Antibody substitutions at a mixed polar and nonpolar site on 8-oxo-dGTP diphosphatase

This site on bacterial 8-oxo-dGTP diphosphatase poses a problem of mixed chemistry. A nonpolar patch of proline, alanine and phenylalanine lies among charged side chains and loops with exposed backbone. An antibody Fv has to cover the first while supplying partners for the polar groups it buries. All structures and outcomes here are computed predictions, with no measured affinities behind them.

Target sequence: MLPIIVTAAILREGETVLITRRPLQSKHGGLWEFPGGKLDPNETPQEGLRRELREELGIDSEVGDIFEVVYFRYPQTPVLILAYECRHLDGVIQNIEVSEHRWVPVTELHRYDILPADAPIIARLQR

Starting Fv: VH: QVQLVQSGAELKKPGSSVKVSCKASGYTFDDLQINWVKQAPGQGLEWIGRIIPQSSNTHYNQDFKDKATLTVDKSTNTAYMELSSLRSEDTAVYYCARLRLFSIDDWGQGTLVTVSS VL: DIQMTQSPSTLSASVGDRVTITCKASENIYPFLSWYQQKPGKAPKLLIYGASNLHTGVPSRFSGSGSGTDFTLTISSLQPDDFATYYCGQAFYEPATFGQGTKVEVK

Co-folded model of the target and the binder:
Amino acid sequence: MLPIIVTAAILREGETVLITRRPLQSKHGGLWEFPGGKLDPNETPQEGLRRELREELGIDSEVGDIFEVVYFRYPQTPVLILAYECRHLDGVIQNIEVSEHRWVPVTELHRYDILPADAPIIARLQR
Amino acid sequence: QVQLVQSGAELKKPGSSVKVSCKASGYTFDDLQINWVKQAPGQGLEWIGRIIPQSSNTHYNQDFKDKATLTVDKSTNTAYMELSSLRSEDTAVYYCARLRLFSIDDWGQGTLVTVSS
Amino acid sequence: DIQMTQSPSTLSASVGDRVTITCKASENIYPFLSWYQQKPGKAPKLLIYGASNLHTGVPSRFSGSGSGTDFTLTISSLQPDDFATYYCGQAFYEPATFGQGTKVEVK
Repeated sequence: MLPIIVTAAILREGETVLITRRPLQSKHGGLWEFPGGKLDPNETPQEGLRRELREELGIDSEVGDIFEVVYFRYPQTPVLILAYECRHLDGVIQNIEVSEHRWVPVTELHRYDILPADAPIIARLQR
Repeated sequence: QVQLVQSGAELKKPGSSVKVSCKASGYTFDDLQINWVKQAPGQGLEWIGRIIPQSSNTHYNQDFKDKATLTVDKSTNTAYMELSSLRSEDTAVYYCARLRLFSIDDWGQGTLVTVSS
Repeated sequence: DIQMTQSPSTLSASVGDRVTITCKASENIYPFLSWYQQKPGKAPKLLIYGASNLHTGVPSRFSGSGSGTDFTLTISSLQPDDFATYYCGQAFYEPATFGQGTKVEVK
């Protein structure tokens, strides 16, 4: 089965990265993740990630190099997560499609209940 | 100091139910999920399910979805597991446990549930 | 579901021996494997997380290695306190799953 393509953003401020909390009524509500989402038809991963950051957080961003690729098997379908280095360009972060956002020191990510699919991204960040 | 303190042992008749409590301290209860694990006498470890305290979102092992119900009370930092329609095969020690970094880093002391006629 | 196959099931050893226990996952779980120690009447205790990271307070004679599907726990010089049952486990995929255990007992 071909995986669904999902993008994720590594947004940094100093030694911190941005994580967002899923809406409480959603699947896996209350878990934390790197912001991003499913790729739509006819867009590049970079275009999709910029769109998701605007939709979820109301920010403009620059999408840089690939940081990590994660294959994760959900019961219904696998996902392929393309995690990119990103830079916040403009806009004040708003919780539009997320319940919460937080800048977290990379060394403190263990304090948060993170989606399992994002775990390899955390492992890479902490190397 | 992280602690998970469970309620005491239970002796139950077949067909009844039991509710096991797990009071957490030493960390922010809403930050990390609580998992429940069964260990039947002389047996290994079997995952029952988990609950996310912030949202009360649950996921159950297929083998337990009609047996166990997980809830939390955030005002008292307490997780609960209710087992229904008890049978002799439900006799086991039941653990609550905190998951961090995809590892169970703190376990409750365990609650023995004995089901006998 | 991820099957965790642990070997051996039972291991007889003497104080001072080097002990090796293996665990194989049925699918790639990256390094997200934990090792637990359990003594009779007690709750399991985390030894190793992320395949190779020693949990706080665990003696340095314990070490772990592996990634993907094949993992190893090593006790470099067995001590009297180390006679116990050891489990590997993963919570990267739900349901979380455990190996069947390895009982390390006195020879």

Numbering is sequential along each chain, and antibody residues are marked VH or VL. At the start, CDR-H1 meets target R21, Y112 and D113, while CDR-H2 lies along target R21 and the stretch from L24 to L31. CDR-H3 reaches target H110, P116 and A119. Aromatic VL residues cover target F72, A119 and P120, and VL E27 forms a salt bridge with target R73. Each trial is compared with the working design, the best one so far.

Trial 1. The substitutions are VH Q33→N + VH Q54→I + VH I104→L. VH Q33 and Q54 hydrogen-bond to and pack against target D113 and R21, respectively, while VH I104 has no steady target contact. Predicted binding is reduced. The variant has no reliable pose, so its contacts cannot be read, and no single substitution can be blamed.

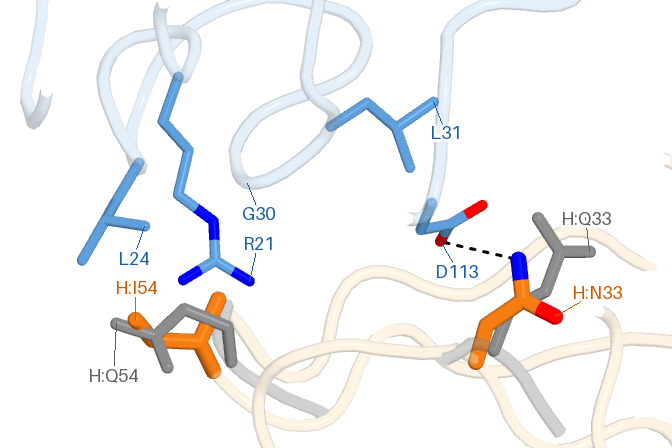
VH Q54→I and VH Q33→N near target R21, L24, G30, L31 and D113, with old side chains gray, new ones orange and target residues blue. The close-ups each come from a single predicted structure, whose polar contacts are dashed; the description keeps to bonds found in a majority of the models.

Trial 2. This trial combines VH N57→R + VL F32→Y + VL Y93→F. VH N57 grazes target S26, H28 and G29, and VL F32 rests on target A119 and P120. VL Y93 packs against target F72 and R73 and hydrogen-bonds to the R73 backbone. Predicted binding is greatly reduced, and no dependable pose emerges. A bulky new charge, an added hydroxyl or a deleted hydroxyl could each be responsible.

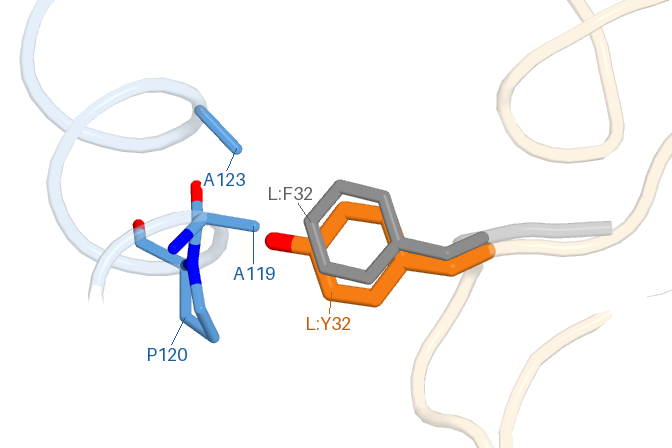
VL F32→Y near target A119, P120 and A123, with the variant laid onto the earlier design's pose.

Trial 3. VL F32→W, on its own, enlarges the ring that covers target A119 and P120. The result is a large reduction in predicted binding, again without a trustworthy pose. Alanine and proline on a helix offer a shallow, stiff surface, which probably cannot make room for an indole.

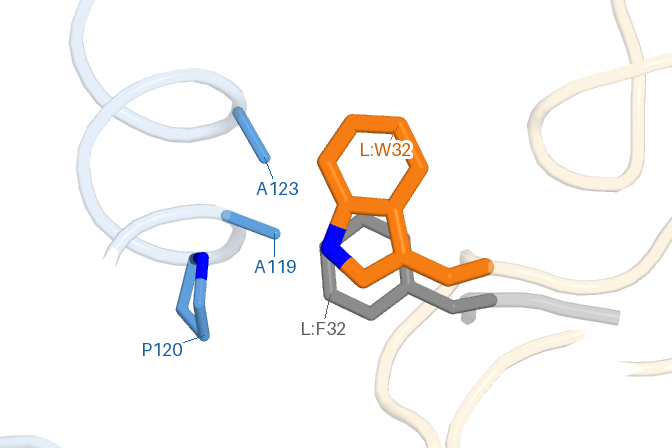
VL F32→W beside target A119, P120 and A123.

Trial 4. VH Q54→W replaces the glutamine that hydrogen-bonds to target R21 and lies against it. Predicted binding is sharply reduced, and the complex cannot be modelled with confidence. Tryptophan can stack on arginine, but here its broad, rigid ring may not fit.

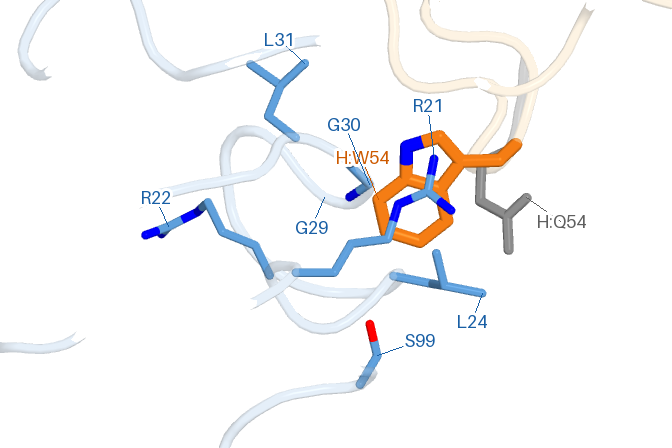
VH Q54→W near target R21, L24 and G29 to L31, with the variant laid onto the earlier design's pose.

Trial 5. VH Q54→I, now alone, changes the same partner of target R21. Predicted binding is improved, and this variant becomes the working design. The hydrogen bond is gone, but isoleucine packs against both target R21 and L24. A compact nonpolar group seems to suit the leucine and the hydrocarbon stem of the arginine. The loss in trial 1 therefore likely involves the other substitutions, alone or in combination.

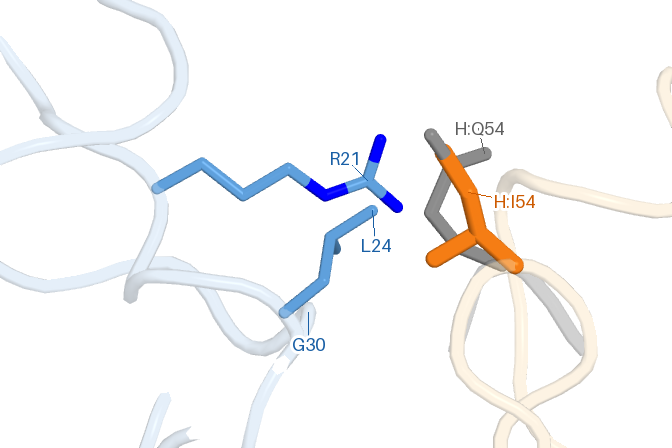
VH Q54→I beside target R21, L24 and G30.

Trial 6. Next come VH D30→N + VH I52→V + VH N57→Q. The VH D30 backbone hydrogen-bonds to target R21, VH I52 packs on target G30 and L31, and VH N57 only brushes the adjacent loop. Predicted binding is improved, so all three are carried forward. VH N30 and V52 keep the old contacts, and VH L101 now touches target I122. VH Q57 hydrogen-bonds to the backbone of target L24, S26, H28 and G29. An extra methylene plausibly brings its amide within reach of the loop, although the substitutions are not tested separately.

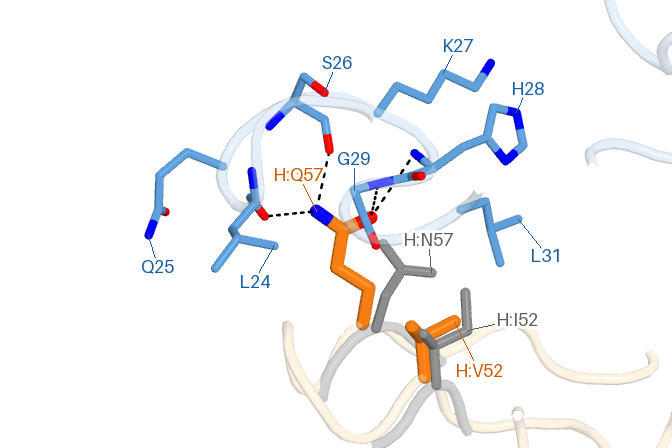
VH N57→Q and VH I52→V beside target L24 to G29 and L31.

Trial 7. The substitutions are VH L32→P + VH I54→T + VL Y30→K. VH L32 packs against target Y112 and D113, VH I54 against target R21 and L24, and VL Y30 against target P120. Predicted binding is greatly reduced. The antibody adopts a different pose, in which VH P32 has no steady contact and VH T54 hydrogen-bonds to target R87. VL K30 touches target I96 and forms a salt bridge with target E97. Altering these packing residues together probably undermines the original fit, and the new polar contacts do not compensate.

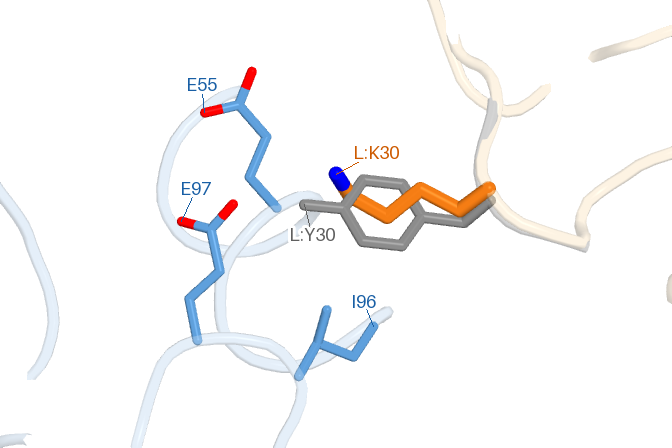
VL Y30→K near target E55, I96 and E97, with the old antibody laid onto the new pose.

Trial 8. VH L99→I swaps isomers at a CDR-H3 position that scarcely reaches target D113. Predicted binding is improved, and the substitution joins the working design. VH I99 makes no steady target contact, but its neighbours shift. VH R100 gains a hydrogen bond to the target H110 backbone, VH L101 moves from target H110 and I122 to P116, and VH F102 trades target P116 for I122. Branching closer to the backbone may favor a better-fitting loop shape.

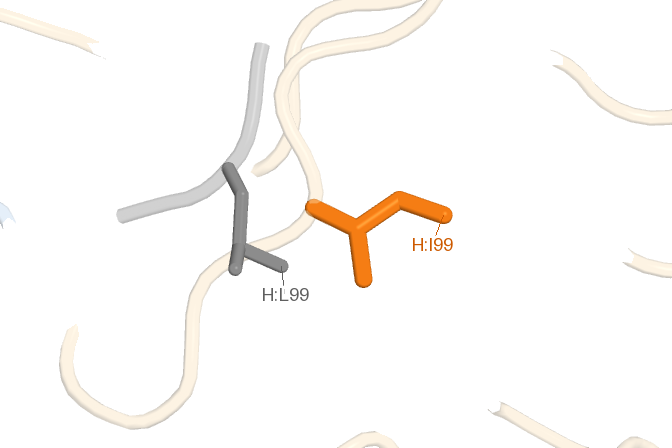
VH L99→I, with no target residue close enough to be drawn.

Trial 9. This variant carries VH Q33→T + VH I104→L + VL F92→L. VH Q33 packs on target D113 and forms a backbone hydrogen bond with it, VH I104 has no steady contact, and VL F92 covers target F72, P116 and P120. Predicted binding is reduced. VH T33 exchanges packing for a further hydrogen bond, VH L104 stays off the target, and VL L92 loses target P120. The CDR-H3 contacts gained in trial 8 also disappear. Lost packing is a plausible cause, but it cannot be assigned to one substitution.

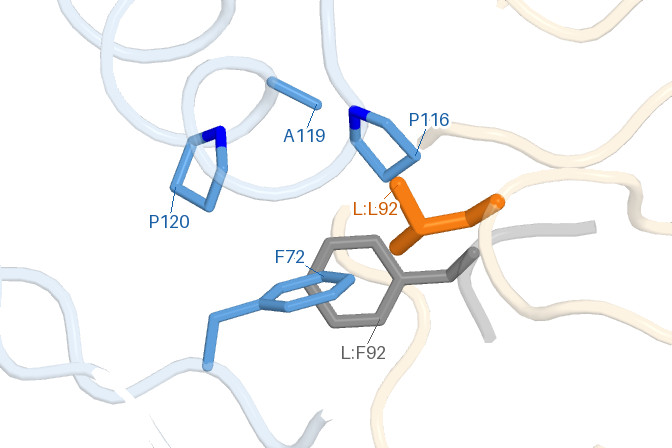
VL F92→L beside target F72, P116, A119 and P120.

Trial 10. VH Q33→T is tested by itself, shortening the side chain that lies against target D113. A large reduction in predicted binding follows. Threonine again adds a hydrogen bond but loses the packing, and CDR-H3 gives up its trial 8 contacts. Glutamine's length may both cover the aspartate and support the neighbouring loop. The contacts do not explain why this costs more than the combination in trial 9.

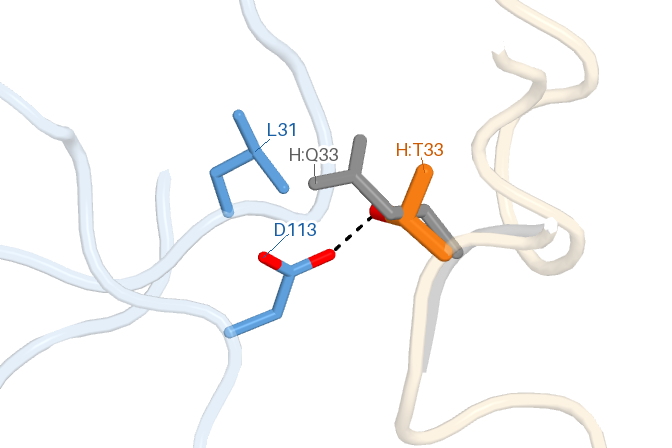
VH Q33→T near target L31 and D113.

Trial 11. The substitutions are VH D31→W + VH S103→L + VL Y93→L. VH D31 only skims target R21 and D113, VH S103 sits against target H110, and VL Y93 packs on target F72 and R73. Predicted binding is greatly reduced, with no credible pose to inspect. Added bulk in VH or the lost aromatic ring in VL could account for it.

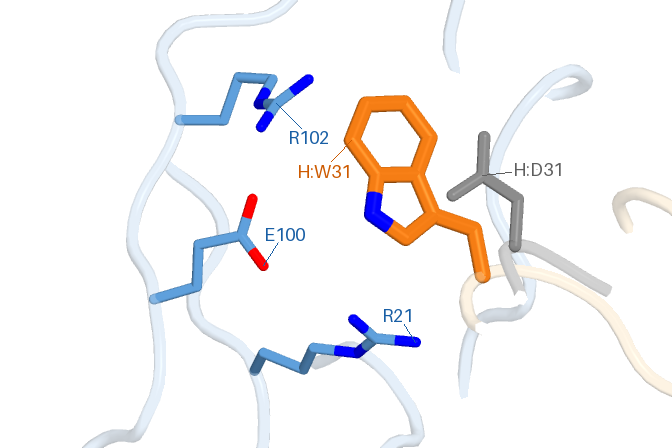
VH D31→W near target R21, E100 and R102.

Trial 12. VL A91→M lengthens a residue that lies just within reach of target P116. Predicted binding is reduced. Methionine finds no steady target contact, while VH L101 shifts from target P116 to H110 and VH F102 picks up target L115. VH R100 now hydrogen-bonds to the side chain of target H110 instead of its backbone. The extra volume may be nudging CDR-H3 out of place.

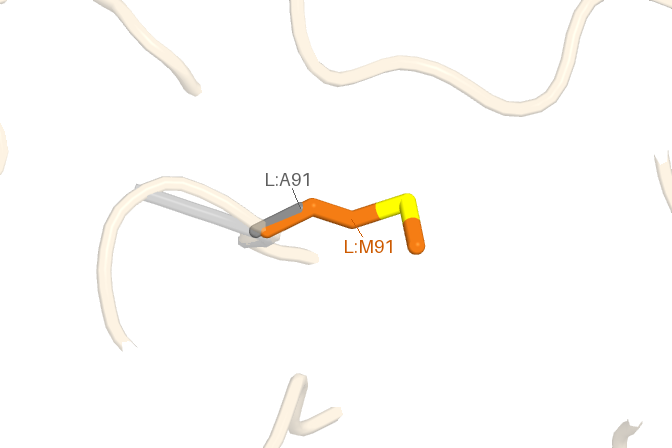
VL A91→M, with no target residue near enough to show.

Trial 13. This trial combines VH N30→H + VL Y30→F + VL Y93→F. The VH N30 backbone hydrogen-bonds to target R21, VL Y30 rests on target P120, and VL Y93 lies against target F72 and R73. Predicted binding is sharply reduced. VH H30 and VL F30 keep their contacts, but VL F93 loses target R73. CDR-H3 also loses its trial 8 contacts, and VH R100 ends up near the positive charge of target R111. Repulsion and poorer packing may both contribute, though the responsible substitution is unknown.

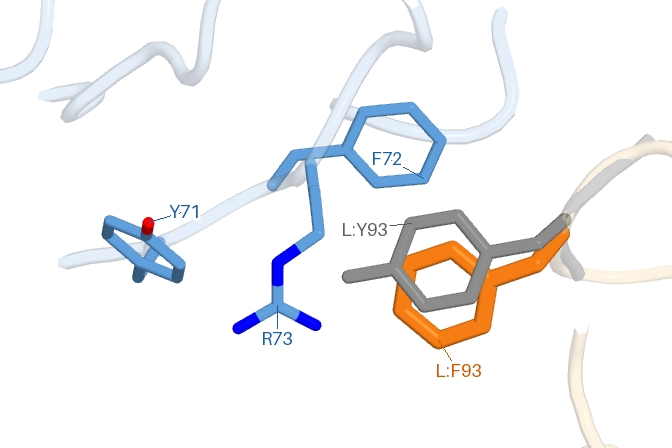
VL Y93→F beside target Y71, F72 and R73.

Trial 14. VL I29→L changes a CDR-L1 residue with no steady target contact. Predicted binding is greatly reduced. The leucine also stays off the target, yet CDR-H3 shifts as in trial 13, bringing VH R100 close to target R111. VL I29 may support the loop that presents VL Y30 and F32, but the contacts do not reveal how the effect would reach VH.

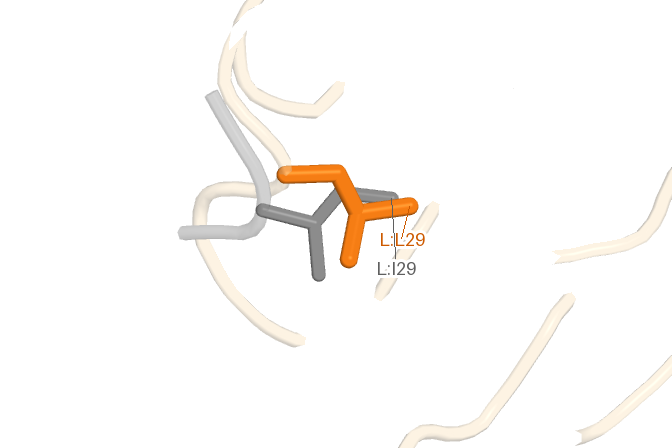
VL I29→L, with no target residue close enough to be drawn.

Trial 15. VL L33→V shortens another CDR-L1 residue that lacks steady contact with the target. Predicted binding is essentially unchanged, and the working design stays as it is. Valine makes no steady contact either, and the position appears to tolerate this smaller nonpolar side chain.

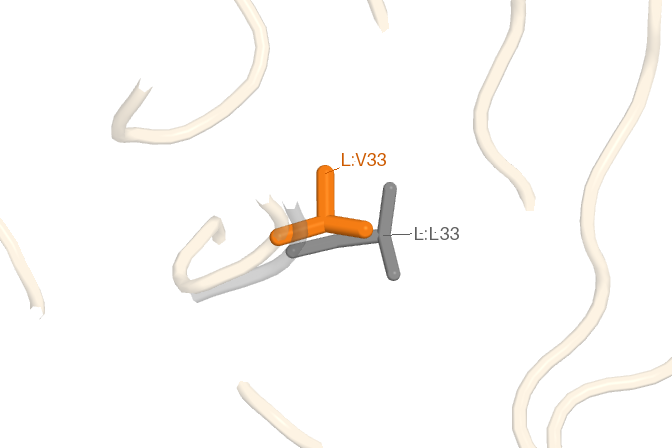
VL L33→V, with no target residue near enough to show.

The best design overall is the one from trial 8, carrying VH D30→N + VH I52→V + VH Q54→I + VH N57→Q + VH L99→I. Its interface is modelled with confidence, and its predicted binding is greatly improved over the start.

Final Fv: VH: QVQLVQSGAELKKPGSSVKVSCKASGYTFNDLQINWVKQAPGQGLEWIGRIVPISSQTHYNQDFKDKATLTVDKSTNTAYMELSSLRSEDTAVYYCARIRLFSIDDWGQGTLVTVSS VL: DIQMTQSPSTLSASVGDRVTITCKASENIYPFLSWYQQKPGKAPKLLIYGASNLHTGVPSRFSGSGSGTDFTLTISSLQPDDFATYYCGQAFYEPATFGQGTKVEVK

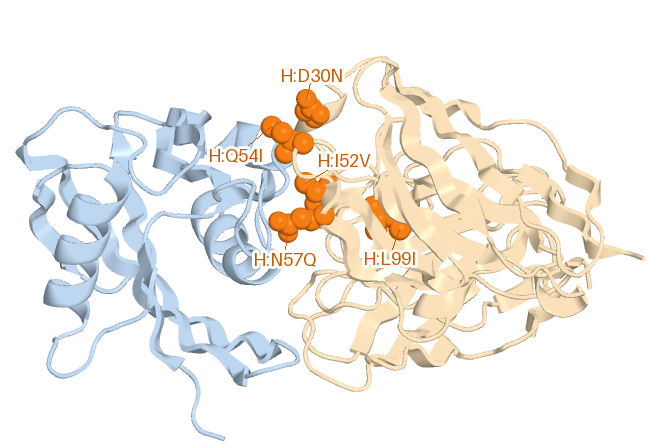
The final complex, with the target pale blue, the antibody pale orange and side chains that differ from the start as orange spheres.

Against this target, the predictions favor close-fitting aromatic cover of the nonpolar patch. VL Y30, F32 and F92 sit around target P120, VH F102 meets target A119, I122 and A123, and VL Y93 lies on target F72 and R73 beside the VL E27 salt bridge. Of these, only VL F32 is tested alone, and phenylalanine is preferred to tryptophan. Across the site, the predictions favor a compact nonpolar side chain at VH 54 against target R21 and L24, and glutamine's reach at VH 33 against target D113. Glutamine also appears to suit VH 57, facing the backbone of the target L24 to G29 loop.

Behind the interface, the predictions favor isoleucine at VH 99 and VL 29 and a small residue at VL 91, which accompany a hydrogen bond from VH R100 to the target H110 backbone. They disfavor tryptophan at VH 54 or VL 32, threonine at VH 33 despite its extra hydrogen bond, and changes that bring VH R100 toward target R111.